The alkaline proteinase inhibitor of Yersinia ruckeri posed a mixed chemical problem. At this site, nonpolar side chains lay among charged groups and exposed loop backbone, so a binder had to cover greasy surface while replacing the hydrogen bonds of the water it displaced.

Target sequence: SSLVLPKVGDLSGQWQLQLNVSGAKICDIELKNTPITPDLIWHASGDTDCLSQLLGSAPQGWRPTPDGIMLTDETGSAVAFFERAQNGYENTLPDDAGVIVLRRVQE

Starting antibody Fv: VH: QVQLVQSGAEVKKPGASVKVSCKAFGYTFTKYAIHWVRQAPGQGLEWVGWIRPNNGFTNYAQKFQGRVTMTRDTSISTAYMELSRLRSDDTAVYYCARDLEYFDAMGIWGQGTMVTVSS VL: DIQMTQSPSSVSASVGDRVTIACRASESVYKYLNWYQQRPGKAPQLLIYAASNLQSGVPSRFSGSGSGTDFTLTINSLQPEDFATYYCQQLGSSQYTFGGGTKLEIK

Computed backbone of the complex, before any changes:
């Protein structure tokens, strides 16, 4: 089926990353609508130490895809891909190591 | 000089596995993703997946999910692609490529590794 | 998944001609489309990234345009060295799919 690419404004805002195991630390991340490269890559920022520990590096950018959200470095190259799922966005780790969940911060 | 040097040609039987290496020279290996692309004789390009060497995160083409494993050894600046349960239509040249600093554009390519699967 | 349809599959043209090559995506990929040239027996080389940006060192006779689902590569004054196969690649989704290629033959 056909998927519509989400608009940056629809996905921008405050999000959290967490490995789905009991007691895992929650990393705050903001997906901004401010571009790094006009119309292609947008700024991301957040808890640098938490994000670096969880993802191997703190992403500096992001972009939407029809199948999810790509967290990127400052050049737009992928750091980690989060696939659209029933209750947010997920990166499934190999060998039953868990799932990293990207979800909106609730008000 | 920035370059990627791949391991030599392989001949394999159906059902076996192959592991192709891609050694990086002339840049900080952990800074850029490595993509794998294959090309069967006389055919077009087919993207296999990428690995980011700093964290080991991967993204595989759905066609290869369950048969491909991409890894790296940062101590020797080398990326690997292993393809299991080989069949004759896996016969192809396998390229590694490094992105350039924008949009996973593959600007630096290895020389290619021919993998032949025959009974 | 996003399918890429590339046309024509082959084209024959004379030196000095203007040639256009098209790629159509089954779903919007916004501007996330790269073009590659592959000369016989050689690895591919990047020509254009993000639909319209010319890679350093690529002659100005090459240009790219498009957004969404329809993209073109144009060569405005064919030279003998342009004999090659041309591929588009979409990066709009997590699946970085190539088009089937267009073989360009110079008469």
């Amino acid at each position: 089926s056909s998927l519509v690419l989400p608009k940056v404004g629809d996905l921008s805002g405050q999000w959290q990353l967490q490995l789905n195991v009991s007691g895992a630390k929650i990393c705050d991340i903001e997906l901004k609508n401010t571009p790094i490269t006009p119309d292609l890559i947008w700024h991301a920022s957040g808890d640098t130490d938490c994000l670096s520990q969880l993802l191997g590096s703190a992403p500096q950018g992001w972009r939407p895809t029809p199948d999810g959200i790509m967290l990127t470095d400052e050049t737009g190259s992928a750091v980690a891909f989060f696939e659209r799922a029933q209750n947010g966005y997920e990166n499934t780790l190999p060998d039953d190591a868990g799932v990293i969940v990207l979800r909106r911060v609730q008000e | 000089q920035v370059q990627l040097v791949q391991s030599g040609a392989e001949v394999k039987k159906p059902g076996a596995s192959v592991k192709v290496s891609c050694k990086a020279f002339g840049y900080t290996f952990t800074k850029y993703a490595i993509h794998w692309v294959r090309q069967a004789p006389g055919q077009g390009l087919e993207w296999v997946g990428w690995i980011r060497p700093n964290n080991g995160f991967t993204n595989y083409a759905q066609k290869f999910q369950g048969r491909v494993t991409m890894t790296r050894d940062t101590s020797i600046s080398t990326a690997y692609m292993e393809l299991s349960r080989l069949r004759s239509d896996d016969t192809a040249v396998y390229y590694c490529a490094r992105d350039l600093e924008y949009f996973d554009a593959m600007g630096i390519w290895g020389q290619g590794t021919m993998v032949t699967v025959s009974s | 998944d996003i399918q890429m349809t590339q046309s024509p599959s082959s084209v024959s043209a004379s030196v000095g001609d203007r040639v256009t090559i098209a790629c159509r995506a089954s779903e919007s990929v916004y501007k996330y489309l790269n073009w590659y040239q592959q000369r016989p027996g050689k690895a591919p080389q990047l020509l254009i990234y993000a639909a319209s940006n010319l890679q350093s060192g690529v002659p100005s006779r090459f240009s790219g345009s498009g957004s969404g689902t329809d993209f073109t590569l144009t060569i405005n004054s064919l030279q003998p060295e342009d004999f090659a196969t041309y591929y588009c690649q979409q990066l709009g989704s997590s699946q970085y799919t190539f088009g089937g290629g267009t073989k360009l033959e110079i008469k």

All structures and changes in binding described here were computed, not measured. Binder residues are marked VH or VL and numbered sequentially along each chain; unmarked residues belong to the target.

The first trial combined VH Asp99Leu, VL Tyr30Lys and VL Ser94Arg. The aspartate had hydrogen-bonded to Ser77, the tyrosine had rested against Leu5, and the serine had bonded to Asp67 beside Phe81. The variant was predicted to be strongly affinity-reducing. No reliable complex emerged, so blaming lost hydrogen bonds remained conjecture.

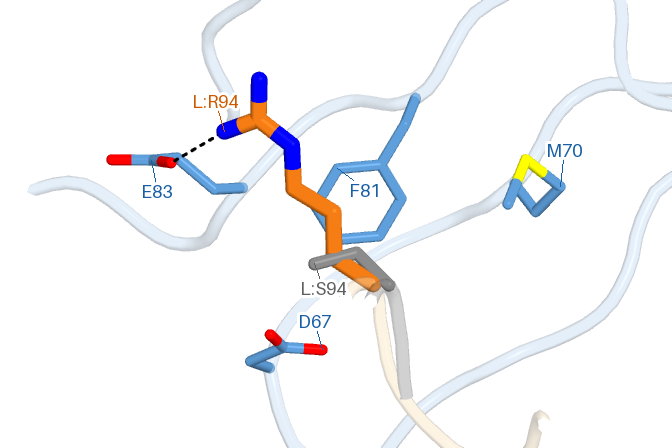
VL Ser94Arg near Asp67 and Phe81, with the old side chain gray, the new one orange and target residues blue. Here and below, any dashes link polar atoms that lie close in one sampled model; some don't hold up in repeat predictions, and the text doesn't count them.

Trial 2 made VH Asp99Asn, VH Leu100Gly and VL Gly92Phe. The aspartate had bonded to Ser77, which the leucine grazed, and the glycine had skimmed Arg63 through Pro66. The binder ended up with better predicted binding, becoming the best design so far. VL Phe92 lay against Pro66 and bonded to Arg63 through its backbone, while both VH positions made little contact. Covering proline with an aromatic ring plausibly helped, though no change was isolated.

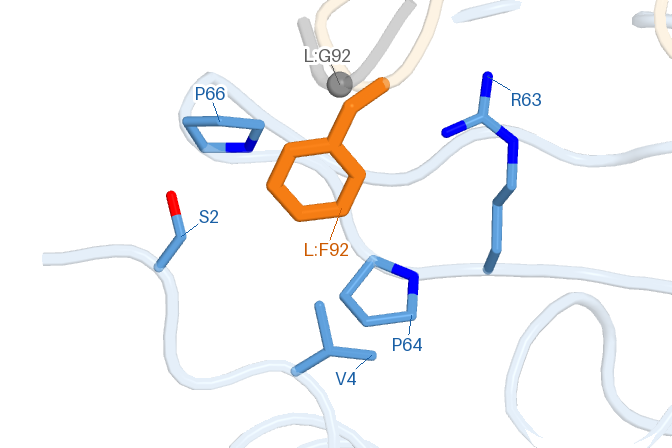
VL Gly92Phe with Arg63, Pro64 and Pro66.

Trial 3 added VH Asn55Ser and VL Glu27Tyr to that design. The asparagine had bonded to the Leu55 backbone; the glutamate had no lasting partner. The prediction was affinity-neutral, and neither change was kept. Serine lost the bond while tyrosine reached Leu3, perhaps an even exchange.

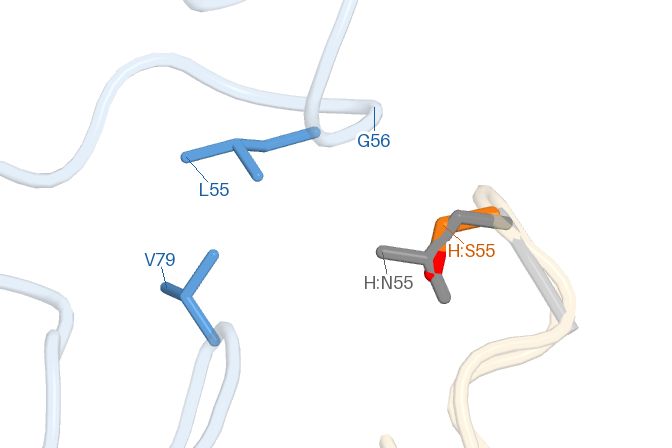
VH Asn55Ser with Leu55, Gly56 and Val79.

Trial 4 paired VL Lys31Leu, at the edge of Leu40, with VL Leu91Thr, where the backbone had bonded to Arg63. In the modelled complex, the pair was strongly affinity-reducing. The new leucine met Leu40 and the Arg63 bond survived, but VL Phe92 left Pro66 and VL Ser94 lost its bonds to Asp67, suggesting that the third VL binding loop had shifted.

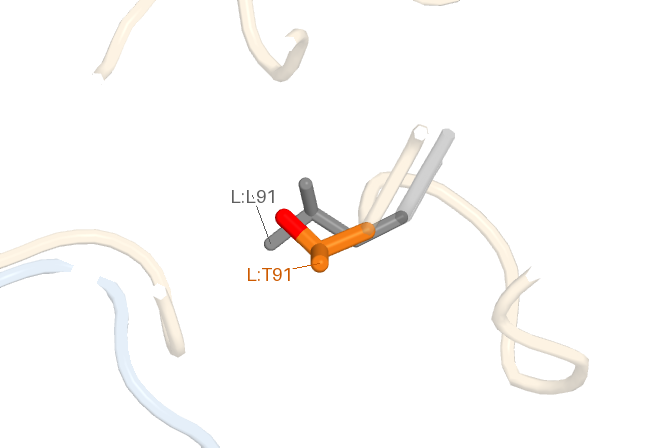
VL Leu91Thr, with no target residue near enough to draw.

Trial 5 made VH Arg52Asn, VH Phe57His and VL Tyr30Glu. The arginine had bonded to the Ala78 backbone, the phenylalanine had nestled among Leu55, Ala80, Asn91, Leu93 and Ile100, and the tyrosine had brushed Leu3 and Val4. Predicted binding ended up far worse. Asparagine bonded to the Val79 backbone, histidine retained only Leu55 and Leu93, and glutamate approached Asp39. A polar ring in a greasy patch and neighboring negative charges could both have hurt.

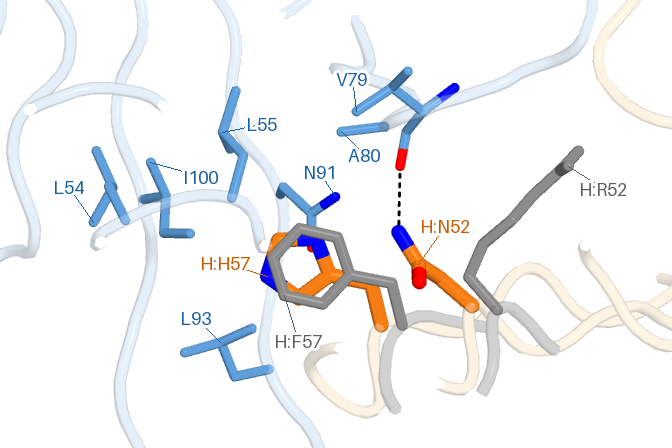
VH Phe57His and VH Arg52Asn with Leu55, Val79, Leu93 and Ile100.

Trial 6 paired VH Arg52Asn with VH Glu101Arg, whose predecessors had bonded to Ala78 and Thr75, respectively. The computed verdict was affinity-reducing. Asparagine again switched to Val79, and the backbone bond to Thr75 persisted. However, VH Tyr102 came away from Thr75 and VH Phe103 from Gly76, so looser loop packing may have contributed.

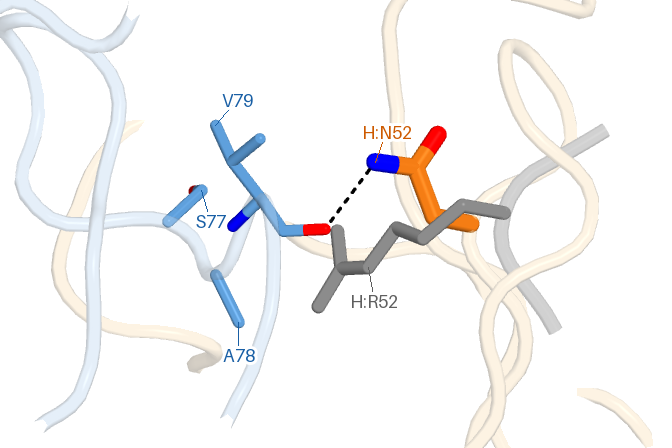
VH Arg52Asn with Ser77, Ala78 and Val79.

Trial 7 combined VH Asp104Ser, VL Glu27Thr and VL Tyr30Trp. The aspartate had bonded to Ser77 and the Ala78 backbone; the other two had made little or no contact. The variant was predicted to reduce affinity sharply. Tryptophan spread over Leu5, Trp42 and Pro64, and threonine stayed free, but serine only skimmed Gly76 through Ala78. The added packing apparently could not repay the lost hydrogen bonds.

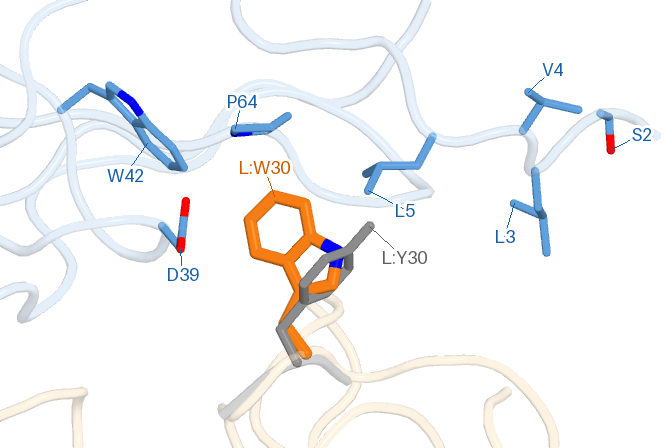
VL Tyr30Trp with Leu5, Trp42 and Pro64.

Trial 8 replaced three tyrosines through VH Tyr102Gln, VL Tyr30Val and VL Tyr32Leu. The first had leaned on Thr75, the second had grazed Leu3 and Val4, and the third had contacted Leu40 and Arg63 while bonding to the Leu40 backbone. The binder was expected to bind about as well as before and was not kept. Leucine preserved the packing without the bond, valine met Asp39 and Leu40, and glutamine made only faint contact. Gains around Leu40 may have offset the losses.

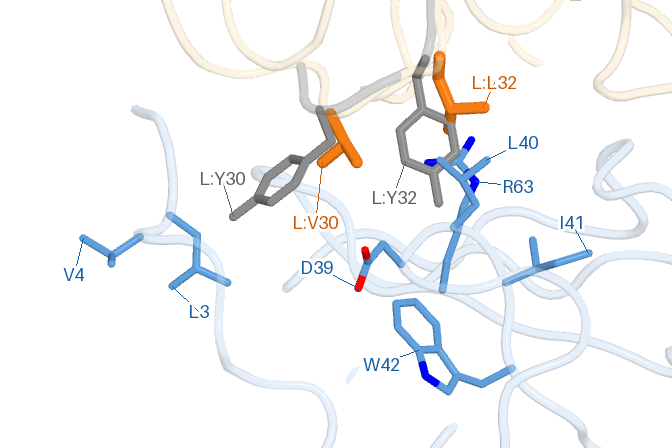
VL Tyr32Leu and VL Tyr30Val with Asp39, Leu40 and Arg63.

Trial 9 revisited those VL tyrosines with VL Tyr30Ala and VL Tyr32Val, adding VL Ser28His at a position without steady contact. The prediction was affinity-reducing. Alanine and valine scarcely reached Leu40, and histidine found no partner. Unlike leucine, valine was probably too short to span Leu40 and Arg63 from VL position 32.

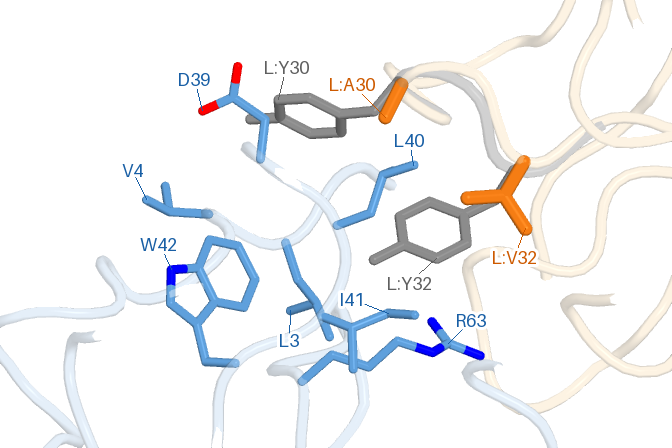
VL Tyr32Val and VL Tyr30Ala with Asp39, Leu40 and Arg63.

Trial 10 made VH Arg52Asn, VH Glu101Pro, VL Tyr30Ser and VL Gln95Lys. The VH residues had bonded to Ala78 and Thr75, whereas the VL pair had hardly engaged the target. In the complex, this variant lowered computed affinity. Asparagine bonded to Val79, proline kept the backbone bond to Thr75, and the VL replacements made glancing contacts. Packing against Thr75 and Gly76 was lost as in trial 6, suggesting a shared cause.

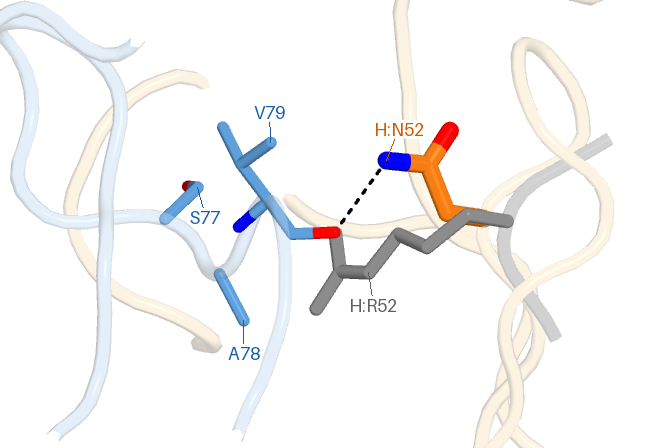
VH Arg52Asn beside Ser77, Ala78 and Val79.

Trial 11 paired VH Asn55Tyr with VH Phe103His. The asparagine had bonded to Leu55; the phenylalanine had touched Leu40 and Gly76 and shared a backbone bond with Thr75. Predicted binding ended up slightly better, making this the best design so far. Tyrosine covered Leu54, Leu55 and Gly56, histidine kept Leu40 and Thr75, and VH Arg52 and VH Asp104 gained bonds to Ser77. Either the broader packing or those bonds might have supplied the edge.

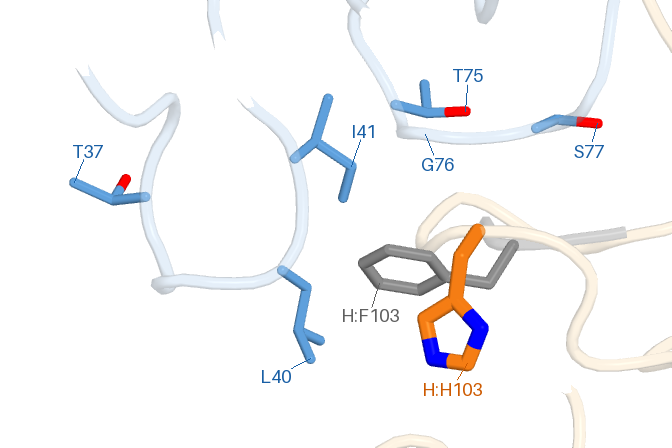
VH Phe103His with Leu40, Thr75 and Gly76.

Trial 12 reversed both changes through VH Tyr55Asn and VH His103Phe, adding VH Arg52Asn and VL Gln95Ser. The arginine had formed a salt bridge with Asp73 and contacted Ser77 through Val79; the glutamine had no stable partner. The computed verdict was affinity-neutral, and the variant was set aside. Both asparagines bonded to target backbone, phenylalanine met Thr37, Leu40 and Ile41, and serine stayed free. These contacts, with new packing on Met70 and Phe81, perhaps compensated for the arginine.

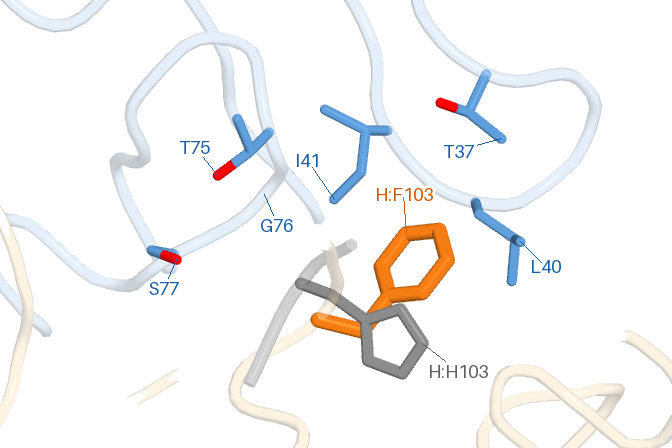
VH His103Phe with Thr37, Leu40 and Ile41.

Trial 13 combined the same reversals, VH Tyr55Asn and VH His103Phe, with VH Ala33Asn and VH Met106Pro. The alanine had just reached Ser77, and the methionine had made no consistent contact. The variant was predicted to be affinity-enhancing and became the best design so far. VH Asn33 bonded to the Ala78 backbone, and VH Asn55 to those of Leu55 and Val79. VH Phe103 covered Leu40 and Ile41 while its backbone bonded to Thr75 and Ser77. Fuller hydrogen bonding probably helped, and proline may have stiffened the loop without contacting the target, but their shares could not be separated.

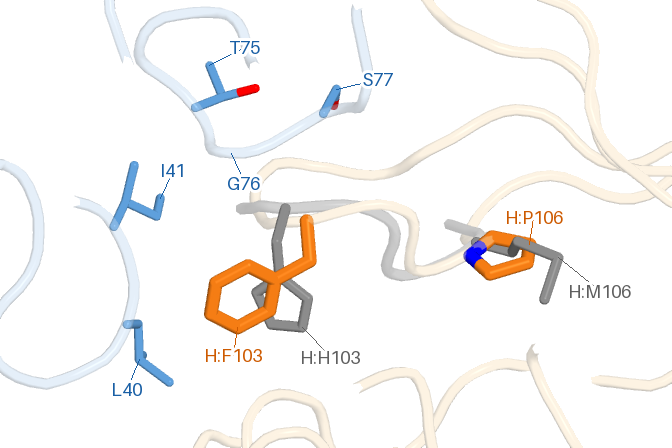
VH His103Phe and VH Met106Pro with Leu40, Ile41, Thr75 and Ser77.

Trial 14 made VH Trp50Ser, VH Asn99Tyr, VL Ser93Asn and VL Ser94Ile. In that order, the old residues had touched Ala78, bonded to Ser77, touched Pro66 and bonded to Asp67. The binder ended up with worse predicted binding. Both VH positions disengaged; the new asparagine kept Pro66, and isoleucine retained Phe81 but lost Asp67. The Asp73 salt bridge and the packing of VH Phe103 also disappeared, so the damage was probably distributed.

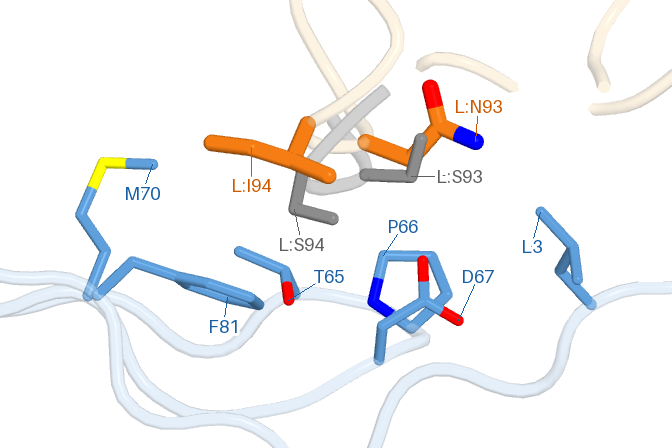
VL Ser94Ile and VL Ser93Asn with Pro66, Asp67 and Phe81.

The best design overall came from trial 13 and was predicted to bind far better than the start. It carried VH Ala33Asn, VH Asp99Asn, VH Leu100Gly, VH Met106Pro and VL Gly92Phe.

Final sequence: VH: QVQLVQSGAEVKKPGASVKVSCKAFGYTFTKYNIHWVRQAPGQGLEWVGWIRPNNGFTNYAQKFQGRVTMTRDTSISTAYMELSRLRSDDTAVYYCARNGEYFDAPGIWGQGTMVTVSS VL: DIQMTQSPSSVSASVGDRVTIACRASESVYKYLNWYQQRPGKAPQLLIYAASNLQSGVPSRFSGSGSGTDFTLTINSLQPEDFATYYCQQLFSSQYTFGGGTKLEIK

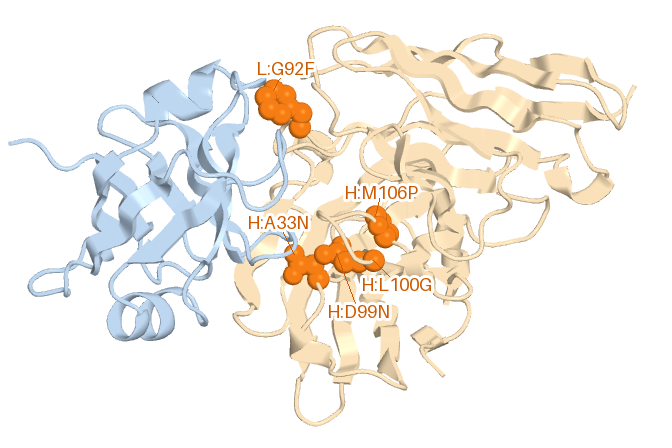
The final complex, with the target pale blue, the binder pale orange and side chains differing from the start as orange spheres.

The predictions favored polar partners along the target's Asp73 to Val79 stretch: VH Asn33, VH Arg52, VH Asn99 and VH Asp104. They favored aromatic cover from VH Trp50 on Ala78, VH Phe57 around Leu55 and Leu93, VH Phe103 on Leu40 and VL Phe92 on Pro66, with VL Tyr32 spanning Leu40 and Arg63 and VL Ser94 bonding to Asp67. In combination with other changes, VH Tyr55, VH His103 and VL Leu32 were tolerated. Since every trial bundled changes, the warnings remained inferences: avoid shortening VH Asp104, shrinking VL Tyr32 to valine, making VH Phe57 polar, or disturbing VL Leu91 and the bonds to Asp67.